Scientist: The target is a toxin from Cytophagales, with this sequence: MVLYQLSPAAEEDLIAIWLYLAENASEQVADNIIDELSDACQHLAQNPLTGRNRNELRKDLRSFPVSSYLIFYDIIALNHIVVRRVLHQRRDVNTILEG

The starting minibinder is: MTRRERQLRMLERAVRAYGAFSDEALEQLESFSDERLLYAARFMAENPGAFTSAEDFERFLDEVAAR

Predicted structure:
Amino acid sequence: MVLYQLSPAAEEDLIAIWLYLAENASEQVADNIIDELSDACQHLAQNPLTGRNRNELRKDLRSFPVSSYLIFYDIIALNHIVVRRVLHQRRDVNTILEG
Amino acid sequence: MTRRERQLRMLERAVRAYGAFSDEALEQLESFSDERLLYAARFMAENPGAFTSAEDFERFLDEVAAR
């Protein structure tokens, strides 16, 4: 069984991404990006070591790029991850994740 | 899928993630006008970390309903 969960903060990140894209591009673009992020989360749950190790940000944290976004996640168990944040690549992730 | 349907689905996911899942909370969300759904979604997007518990999130929904 493959399982991924989003933290409350990650769910709020997705809400913000959808609103931004719906207002600045289109609702179809927004829906497509959210679907791409969800598909990537499913894939990462199946293949958790695919993402880049980000120990410099937080012990055992991993990241994976999708479009202009980074999925930050922890591996809980075989085929089980928790997505901690989904952030735009241009943001200062060091500041956001540390504080 | 309509804007309302997408926003409602996303807010319901947030309800579950905070552990605020209840028949009352979900019924309240489903009763929101499009304006209330947008207000709630925008508030969450603009105020990361505003809620620290299921109770905080439920209180927020009550405040949105009262607008």

Colleague: All the structures here are computed, and every effect on binding is a model's judgment of the interface rather than a measurement.

Scientist: The first mutant changes the binder's methionine 10 to glycine and phenylalanine 51 to isoleucine. Met10, in helix 1, rests against the target's Leu14, Ile15 and Trp18, while Phe51, in a loop, grazes its Glu12. Would you keep this mutant or drop it?

Colleague: Drop it; predicted binding suffers badly, and the model finds no convincing placement for the binder. Glycine removes a side chain from a hydrophobic patch and tends to loosen helices, but either mutation could be responsible.

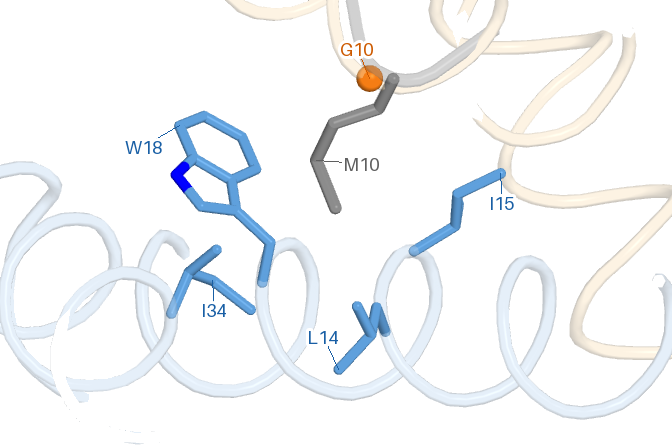
Methionine 10 to glycine, overlaid on the earlier pose, with the old side chain gray, the new residue orange and the target's Leu14, Ile15, Trp18 and Ile34 blue. Each close-up shows one of several predicted models, with close polar atoms joined by dashes; the text counts only contacts that most of the models share.

Scientist: Next is arginine 6 to glutamate. This helix 1 arginine lies against the target's Trp18 and Asp31 and forms salt bridges with Asp31 and Asp35. Is this mutant expected to bind less well than the working design, still our starting sequence?

Colleague: Yes, much weaker binding is predicted, with no reliable pose. Putting a negative charge beside those aspartates probably turns attraction into repulsion.

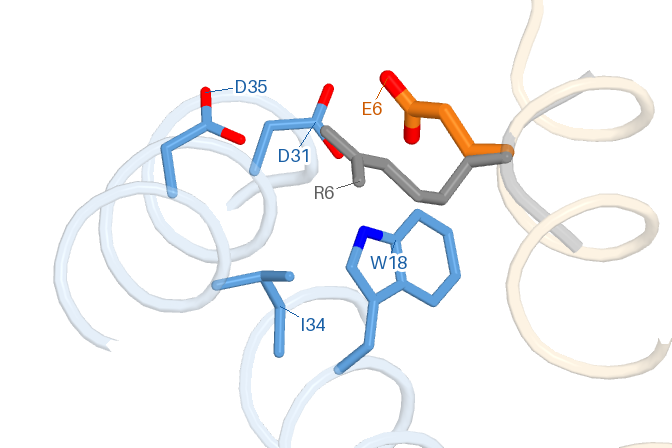
Arginine 6 to glutamate, overlaid on the earlier pose, with the target's Trp18, Asp31, Ile34 and Asp35.

Scientist: The binder's Tyr18, also in helix 1, sits against the target's Pro8 and Glu12 and hydrogen bonds to that glutamate. Is binding impaired by changing tyrosine 18 to leucine?

Colleague: Yes, the prediction has it severely impaired, and the complex becomes uncertain. Leucine is hydrophobic but offers neither a flat ring for the proline nor a hydroxyl for the glutamate, and either loss might matter.

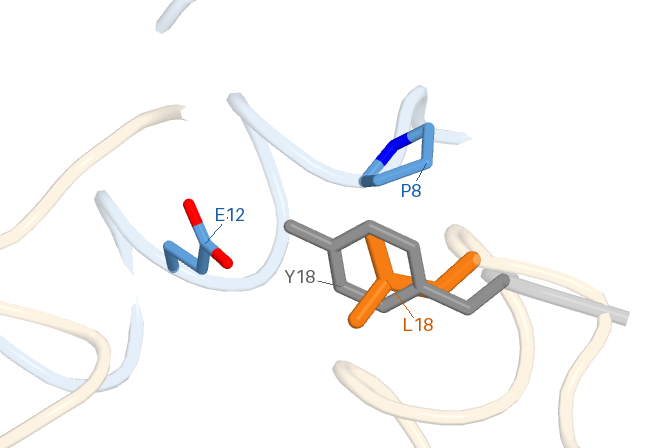
Tyrosine 18 to leucine, overlaid on the earlier pose, with the target's Pro8 and Glu12.

Scientist: Take tyrosine 18 to alanine together with phenylalanine 51 to valine, changing both aromatics near the target's Glu12. Is that mutant worse at binding than the working design?

Colleague: Yes, it's predicted to be far worse, again without a trustworthy pose. Alanine presumably cannot replace tyrosine's packing or hydrogen bond, though this pairing doesn't separate its effect from valine's.

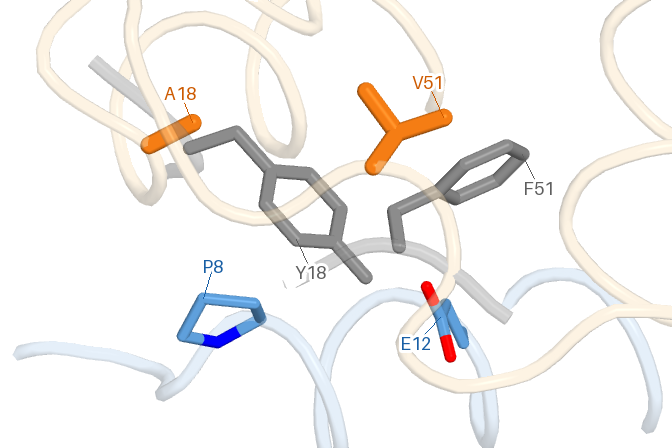
Tyrosine 18 to alanine and phenylalanine 51 to valine, with the target's Pro8 and Glu12.

Scientist: What about phenylalanine 51 to methionine alone? The binder's loop residue only brushes the target's Glu12. Keep it or drop it?

Colleague: Drop it; computed binding falls sharply. Met51 makes no lasting contact with the target, but losing so faint a touch hardly explains the result. The ring may support the binder's own structure. This also means position 51 could have contributed to the losses in both double mutants.

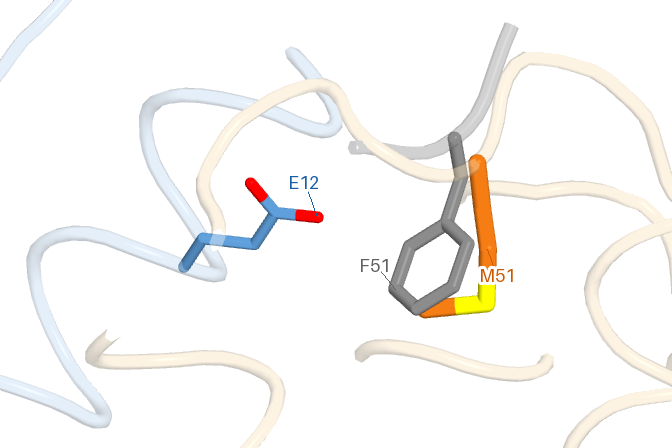
Phenylalanine 51 to methionine, with the target's Glu12.

Scientist: Now arginine 3 to glutamate. Near the start of helix 1, Arg3 leans on the target's Trp18 and Glu27 and pairs with that glutamate's charge. Would you expect this mutant to bind less well?

Colleague: Yes, far weaker binding is expected, and the model cannot dock it with confidence. As at position 6, the likely trouble is an acid facing an acid where a salt bridge used to be.

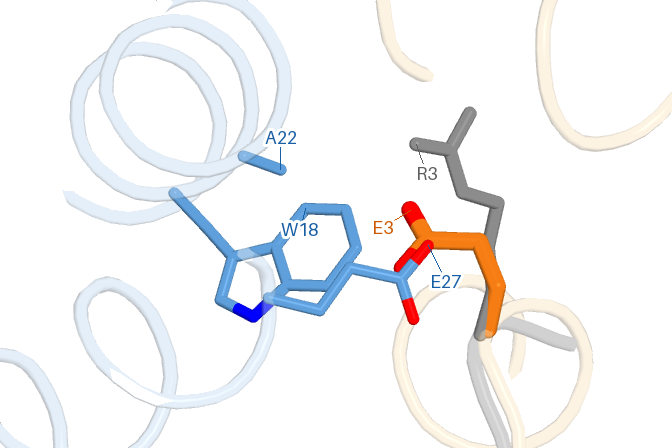
Arginine 3 to glutamate, overlaid on the earlier pose, with the target's Trp18, Ala22 and Glu27.

Scientist: Back at the binder residue that meets the target's Pro8 and Glu12, is binding impaired by tyrosine 18 to histidine?

Colleague: Yes, heavily impaired in the prediction. His18 still touches Pro8 and hydrogen bonds to Glu12, but no longer packs against the glutamate. A hydrogen bond alone seems insufficient. Taken with leucine, this suggests that the site favors tyrosine's combination of reach, ring surface and polar tip.

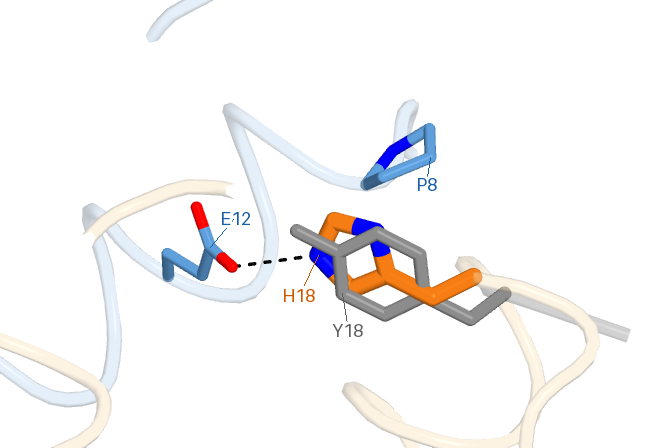
Tyrosine 18 to histidine, with the target's Pro8 and Glu12.

Scientist: Consider arginine 9 to glutamine, at a helix 1 position with no persistent target contact. Is this mutant worse at binding than the working design?

Colleague: No, it's predicted to be better, and it becomes the working design. Gln9 doesn't engage the target either, but the binder's Arg6 now also packs against the target's Ile34. The benefit may be indirect: removing a positive charge from an arginine-rich helix could let its neighbors settle more comfortably.

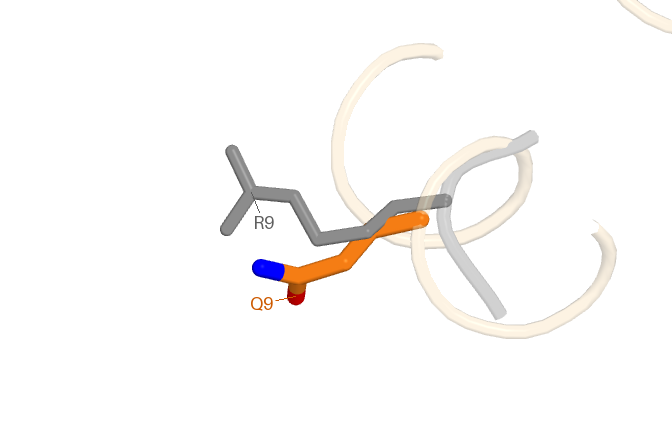
Arginine 9 to glutamine, with no target residue close enough to be drawn.

Scientist: With Gln9 in place, the binder's Met10 touches the target's Leu14, Ile15, Trp18 and Ile34. Would you keep or drop methionine 10 to tryptophan?

Colleague: Drop it; modelled binding is far poorer, and no dependable pose emerges. The patch is hydrophobic, but a rigid double ring is probably too bulky for the space that methionine occupies.

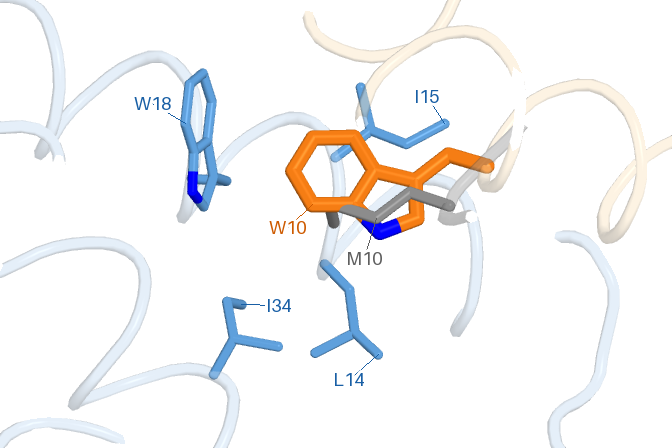
Methionine 10 to tryptophan, with the target's Leu14, Ile15, Trp18 and Ile34.

Scientist: Over in the binder's helix 3, Arg42 forms a salt bridge with the target's Glu23. Is arginine 42 to phenylalanine expected to weaken binding?

Colleague: Yes, a large loss is predicted, and the binder's placement becomes doubtful. Phenylalanine cannot pair with a carboxylate, so the mutation probably removes an electrostatic anchor for this helix.

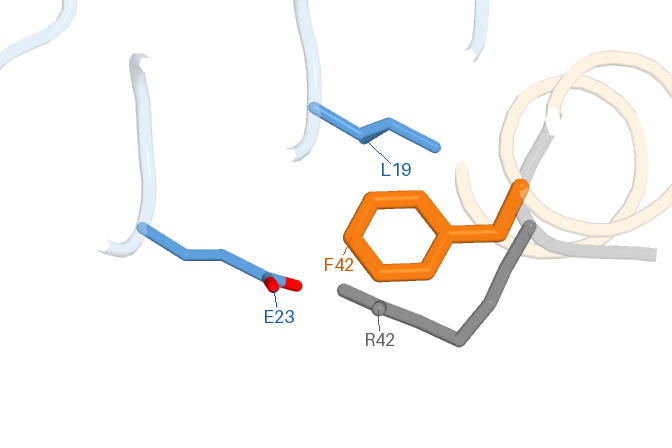
Arginine 42 to phenylalanine, overlaid on the earlier pose, with the target's Leu19 and Glu23.

Scientist: Arg13, in the binder's helix 1, lies along the target's Glu11 and makes a salt bridge with it. Is binding impaired by arginine 13 to methionine?

Colleague: Yes, it's predicted to be greatly impaired. Met13 stays against Glu11 without the charge pairing. Elsewhere, the binder's Tyr18 stops packing on the target's Glu12, and the backbone of its Gly49 gains a hydrogen bond to that residue. That rearrangement may be part of the cost, so we can't simply blame the missing salt bridge.

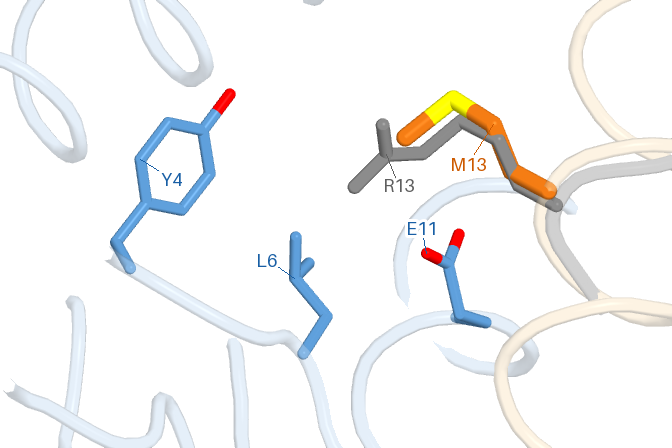
Arginine 13 to methionine, with the target's Tyr4, Leu6 and Glu11.

Scientist: Next comes methionine 44 to isoleucine, in helix 3, where the methionine contacts the target's Glu12 and Ile15. Is this one worse at binding than the working design?

Colleague: No, its computed binding is better, so Ile44 joins Gln9 in the working design. It keeps the same partners, and the binder's Arg42 adds packing against the target's Leu19. A shorter, less flexible hydrophobic side chain may seat helix 3 more snugly.

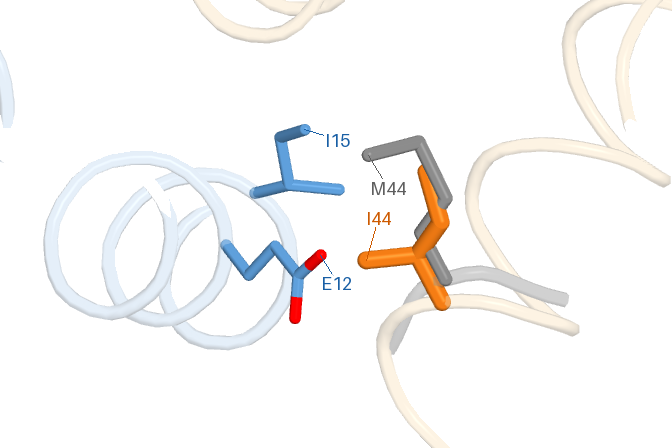
Methionine 44 to isoleucine, with the target's Glu12 and Ile15.

Scientist: In the same helix, Ala41 just reaches the target's Ile15 and Leu19. Keep or drop alanine 41 to glutamate?

Colleague: Drop it; predicted binding weakens a great deal. The binder shifts, Glu41 finds no stable partner on the target, and the binder's Arg6 loses its packing against the target's Asp31. There is probably little room for a larger, charged group beside those hydrophobic residues.

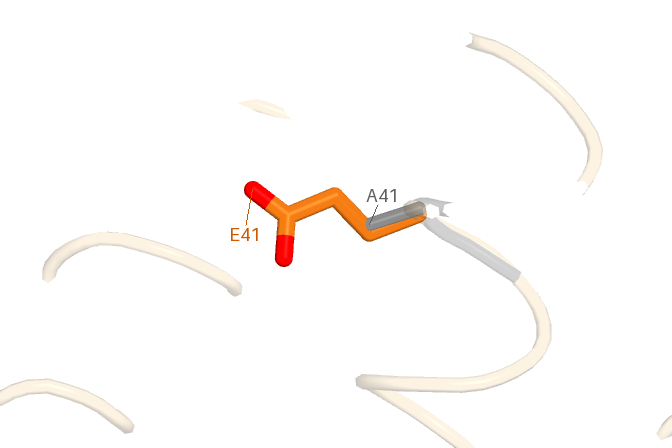
Alanine 41 to glutamate, with the old binder overlaid on the new pose and no target residue close enough to be drawn.

Scientist: And alanine 17 to glutamate? That helix 1 alanine sits against the target's Pro8. Would you expect it to bind less well than the working design?

Colleague: Yes, much less well is the expectation, and the model settles on no credible pose. A methyl group suits close contact with proline, whereas glutamate may crowd the site and repel the target's nearby Glu11.

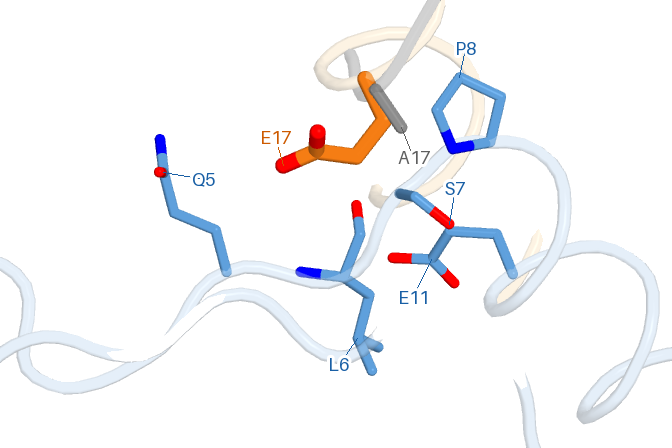
Alanine 17 to glutamate, with the target's Gln5, Leu6, Ser7, Pro8 and Glu11.

Scientist: The binder's Gln7, in helix 1, rests on the target's Trp18. Is binding impaired by glutamine 7 to methionine?

Colleague: No, it's predicted to be roughly preserved, and the working design keeps Gln7. Methionine also rests on Trp18, so either side chain seems able to cover the ring. The binder's Arg3 loses its packing on Trp18, and its Arg42 on Leu19, at no evident net cost.

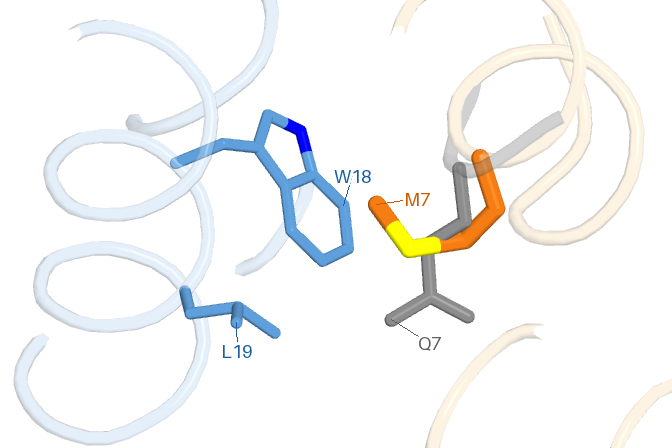
Glutamine 7 to methionine, with the target's Trp18 and Leu19.

Scientist: Now methionine 10 to isoleucine, facing the target's Leu14, Ile15, Trp18 and Ile34. Is that mutant worse at binding?

Colleague: Yes, far worse in the model. Ile10 retains Ile15 and Trp18 but misses Leu14 and Ile34, while the binder's Gly49 backbone gains a hydrogen bond to the target's Glu12. Those changes needn't be the cause. Isoleucine branches right beside the backbone, which may fit poorly here even though it suits position 44.

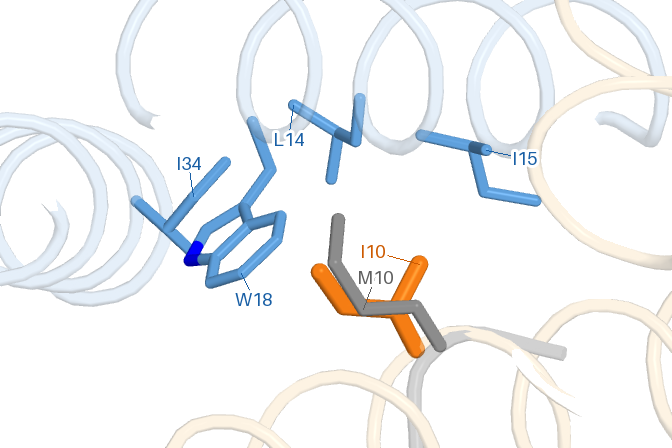
Methionine 10 to isoleucine, with the target's Leu14, Ile15, Trp18 and Ile34.

Scientist: Leu11, next along helix 1, has only a glancing contact with the target's Ile15. Would you keep leucine 11 to phenylalanine or drop it?

Colleague: Either way; predicted binding hardly moves, so Leu11 stays. Phe11 packs more fully against Ile15, but the binder's Arg42 loses its contact with the target's Leu19. The gain and loss may offset each other.

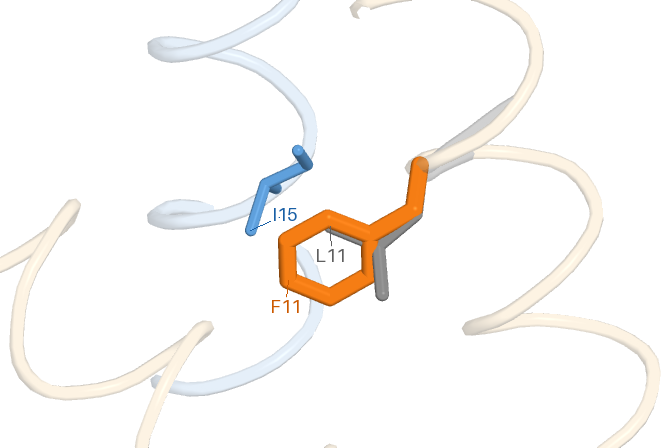
Leucine 11 to phenylalanine, with the target's Ile15.

Scientist: Take arginine 6 to glutamine with alanine 45 to lysine. Arg6 packs against the target's Trp18, Asp31 and Ile34 and bridges to Asp31 and Asp35. Ala45, in helix 3, meets the target's Ala16. Is this mutant expected to bind less well?

Colleague: Yes, far weaker binding is predicted, with no well-defined complex. Glutamine cannot make the salt bridges, and lysine may be too long for a spot where alanines meet. Either or both could account for it.

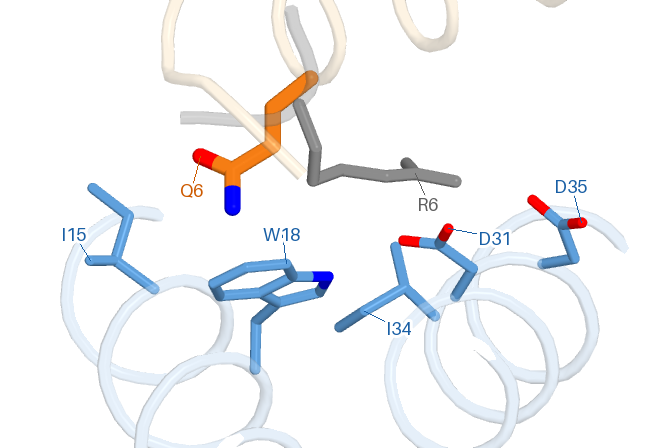
Arginine 6 to glutamine, with the target's Ile15, Trp18, Asp31, Ile34 and Asp35.

Scientist: Then there's methionine 10 to leucine with arginine 13 to glycine. Met10 covers the target's Leu14, Ile15, Trp18 and Ile34, and Arg13 pairs with its Glu11. Is binding impaired?

Colleague: Not at all; it's predicted to be enhanced, and both mutations enter the working design. Leu10 packs against Ile15 and Trp18, and Gly13 only skims Glu11. Leucine has the same partners as isoleucine had, which hints that shape or helix preference matters more than reaching Leu14 and Ile34. The Glu11 salt bridge appears dispensable in this combination, so methionine at 13 may have had fit problems of its own. Neither mutation appears alone, so neither can take the credit.

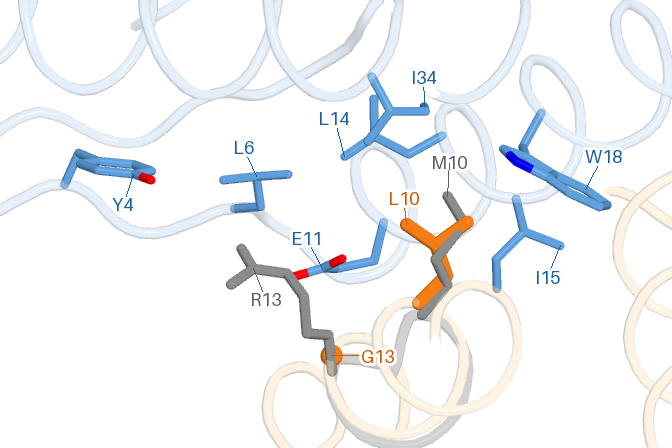
Methionine 10 to leucine and arginine 13 to glycine, with the target's Tyr4, Leu6, Glu11, Leu14, Ile15, Trp18 and Ile34.

Scientist: Which design comes out best overall?

Colleague: That one, carrying Gln9, Leu10, Gly13 and Ile44. Its modelled interface is confident, and it's predicted to bind far better than the starting design. Its sequence is: MTRRERQLQLLEGAVRAYGAFSDEALEQLESFSDERLLYAARFIAENPGAFTSAEDFERFLDEVAAR

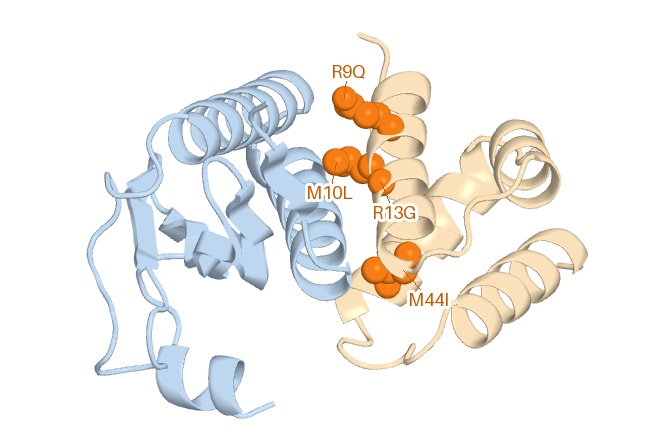
The whole final complex, with the target pale blue, the binder pale orange and the side chains that differ from the start as orange spheres.

Scientist: So what does this target want from a binder?

Colleague: The predictions favor well-fitted hydrophobic packing bordered by positive charges. The target's Ile15 and Trp18 form the center, covered by the binder's Leu10, with Ile44 against Ile15 and glutamine or methionine at 7 against Trp18. Around that, they favor arginine at binder position 3 for the target's Glu27, at 6 for Asp31 and Asp35, and at 42 for Glu23. Position 18 does best with tyrosine, spanning the target's Pro8 and Glu12. Alanine suits the close approaches at 17 and 41, and probably 45, although that position changes only in a double mutant.

The predictions disfavor glutamate at binder positions 3, 6, 17 and 41, tryptophan or isoleucine at 10, methionine at 13 and phenylalanine at 42. They also favor leaving Phe51 alone, despite its slight contact. Some arginines can go: glutamine is preferred at 9, and glycine at 13 is favored when paired with Leu10. Positive charge seems most useful where it pairs with the target's acidic residues around Trp18 and Leu19.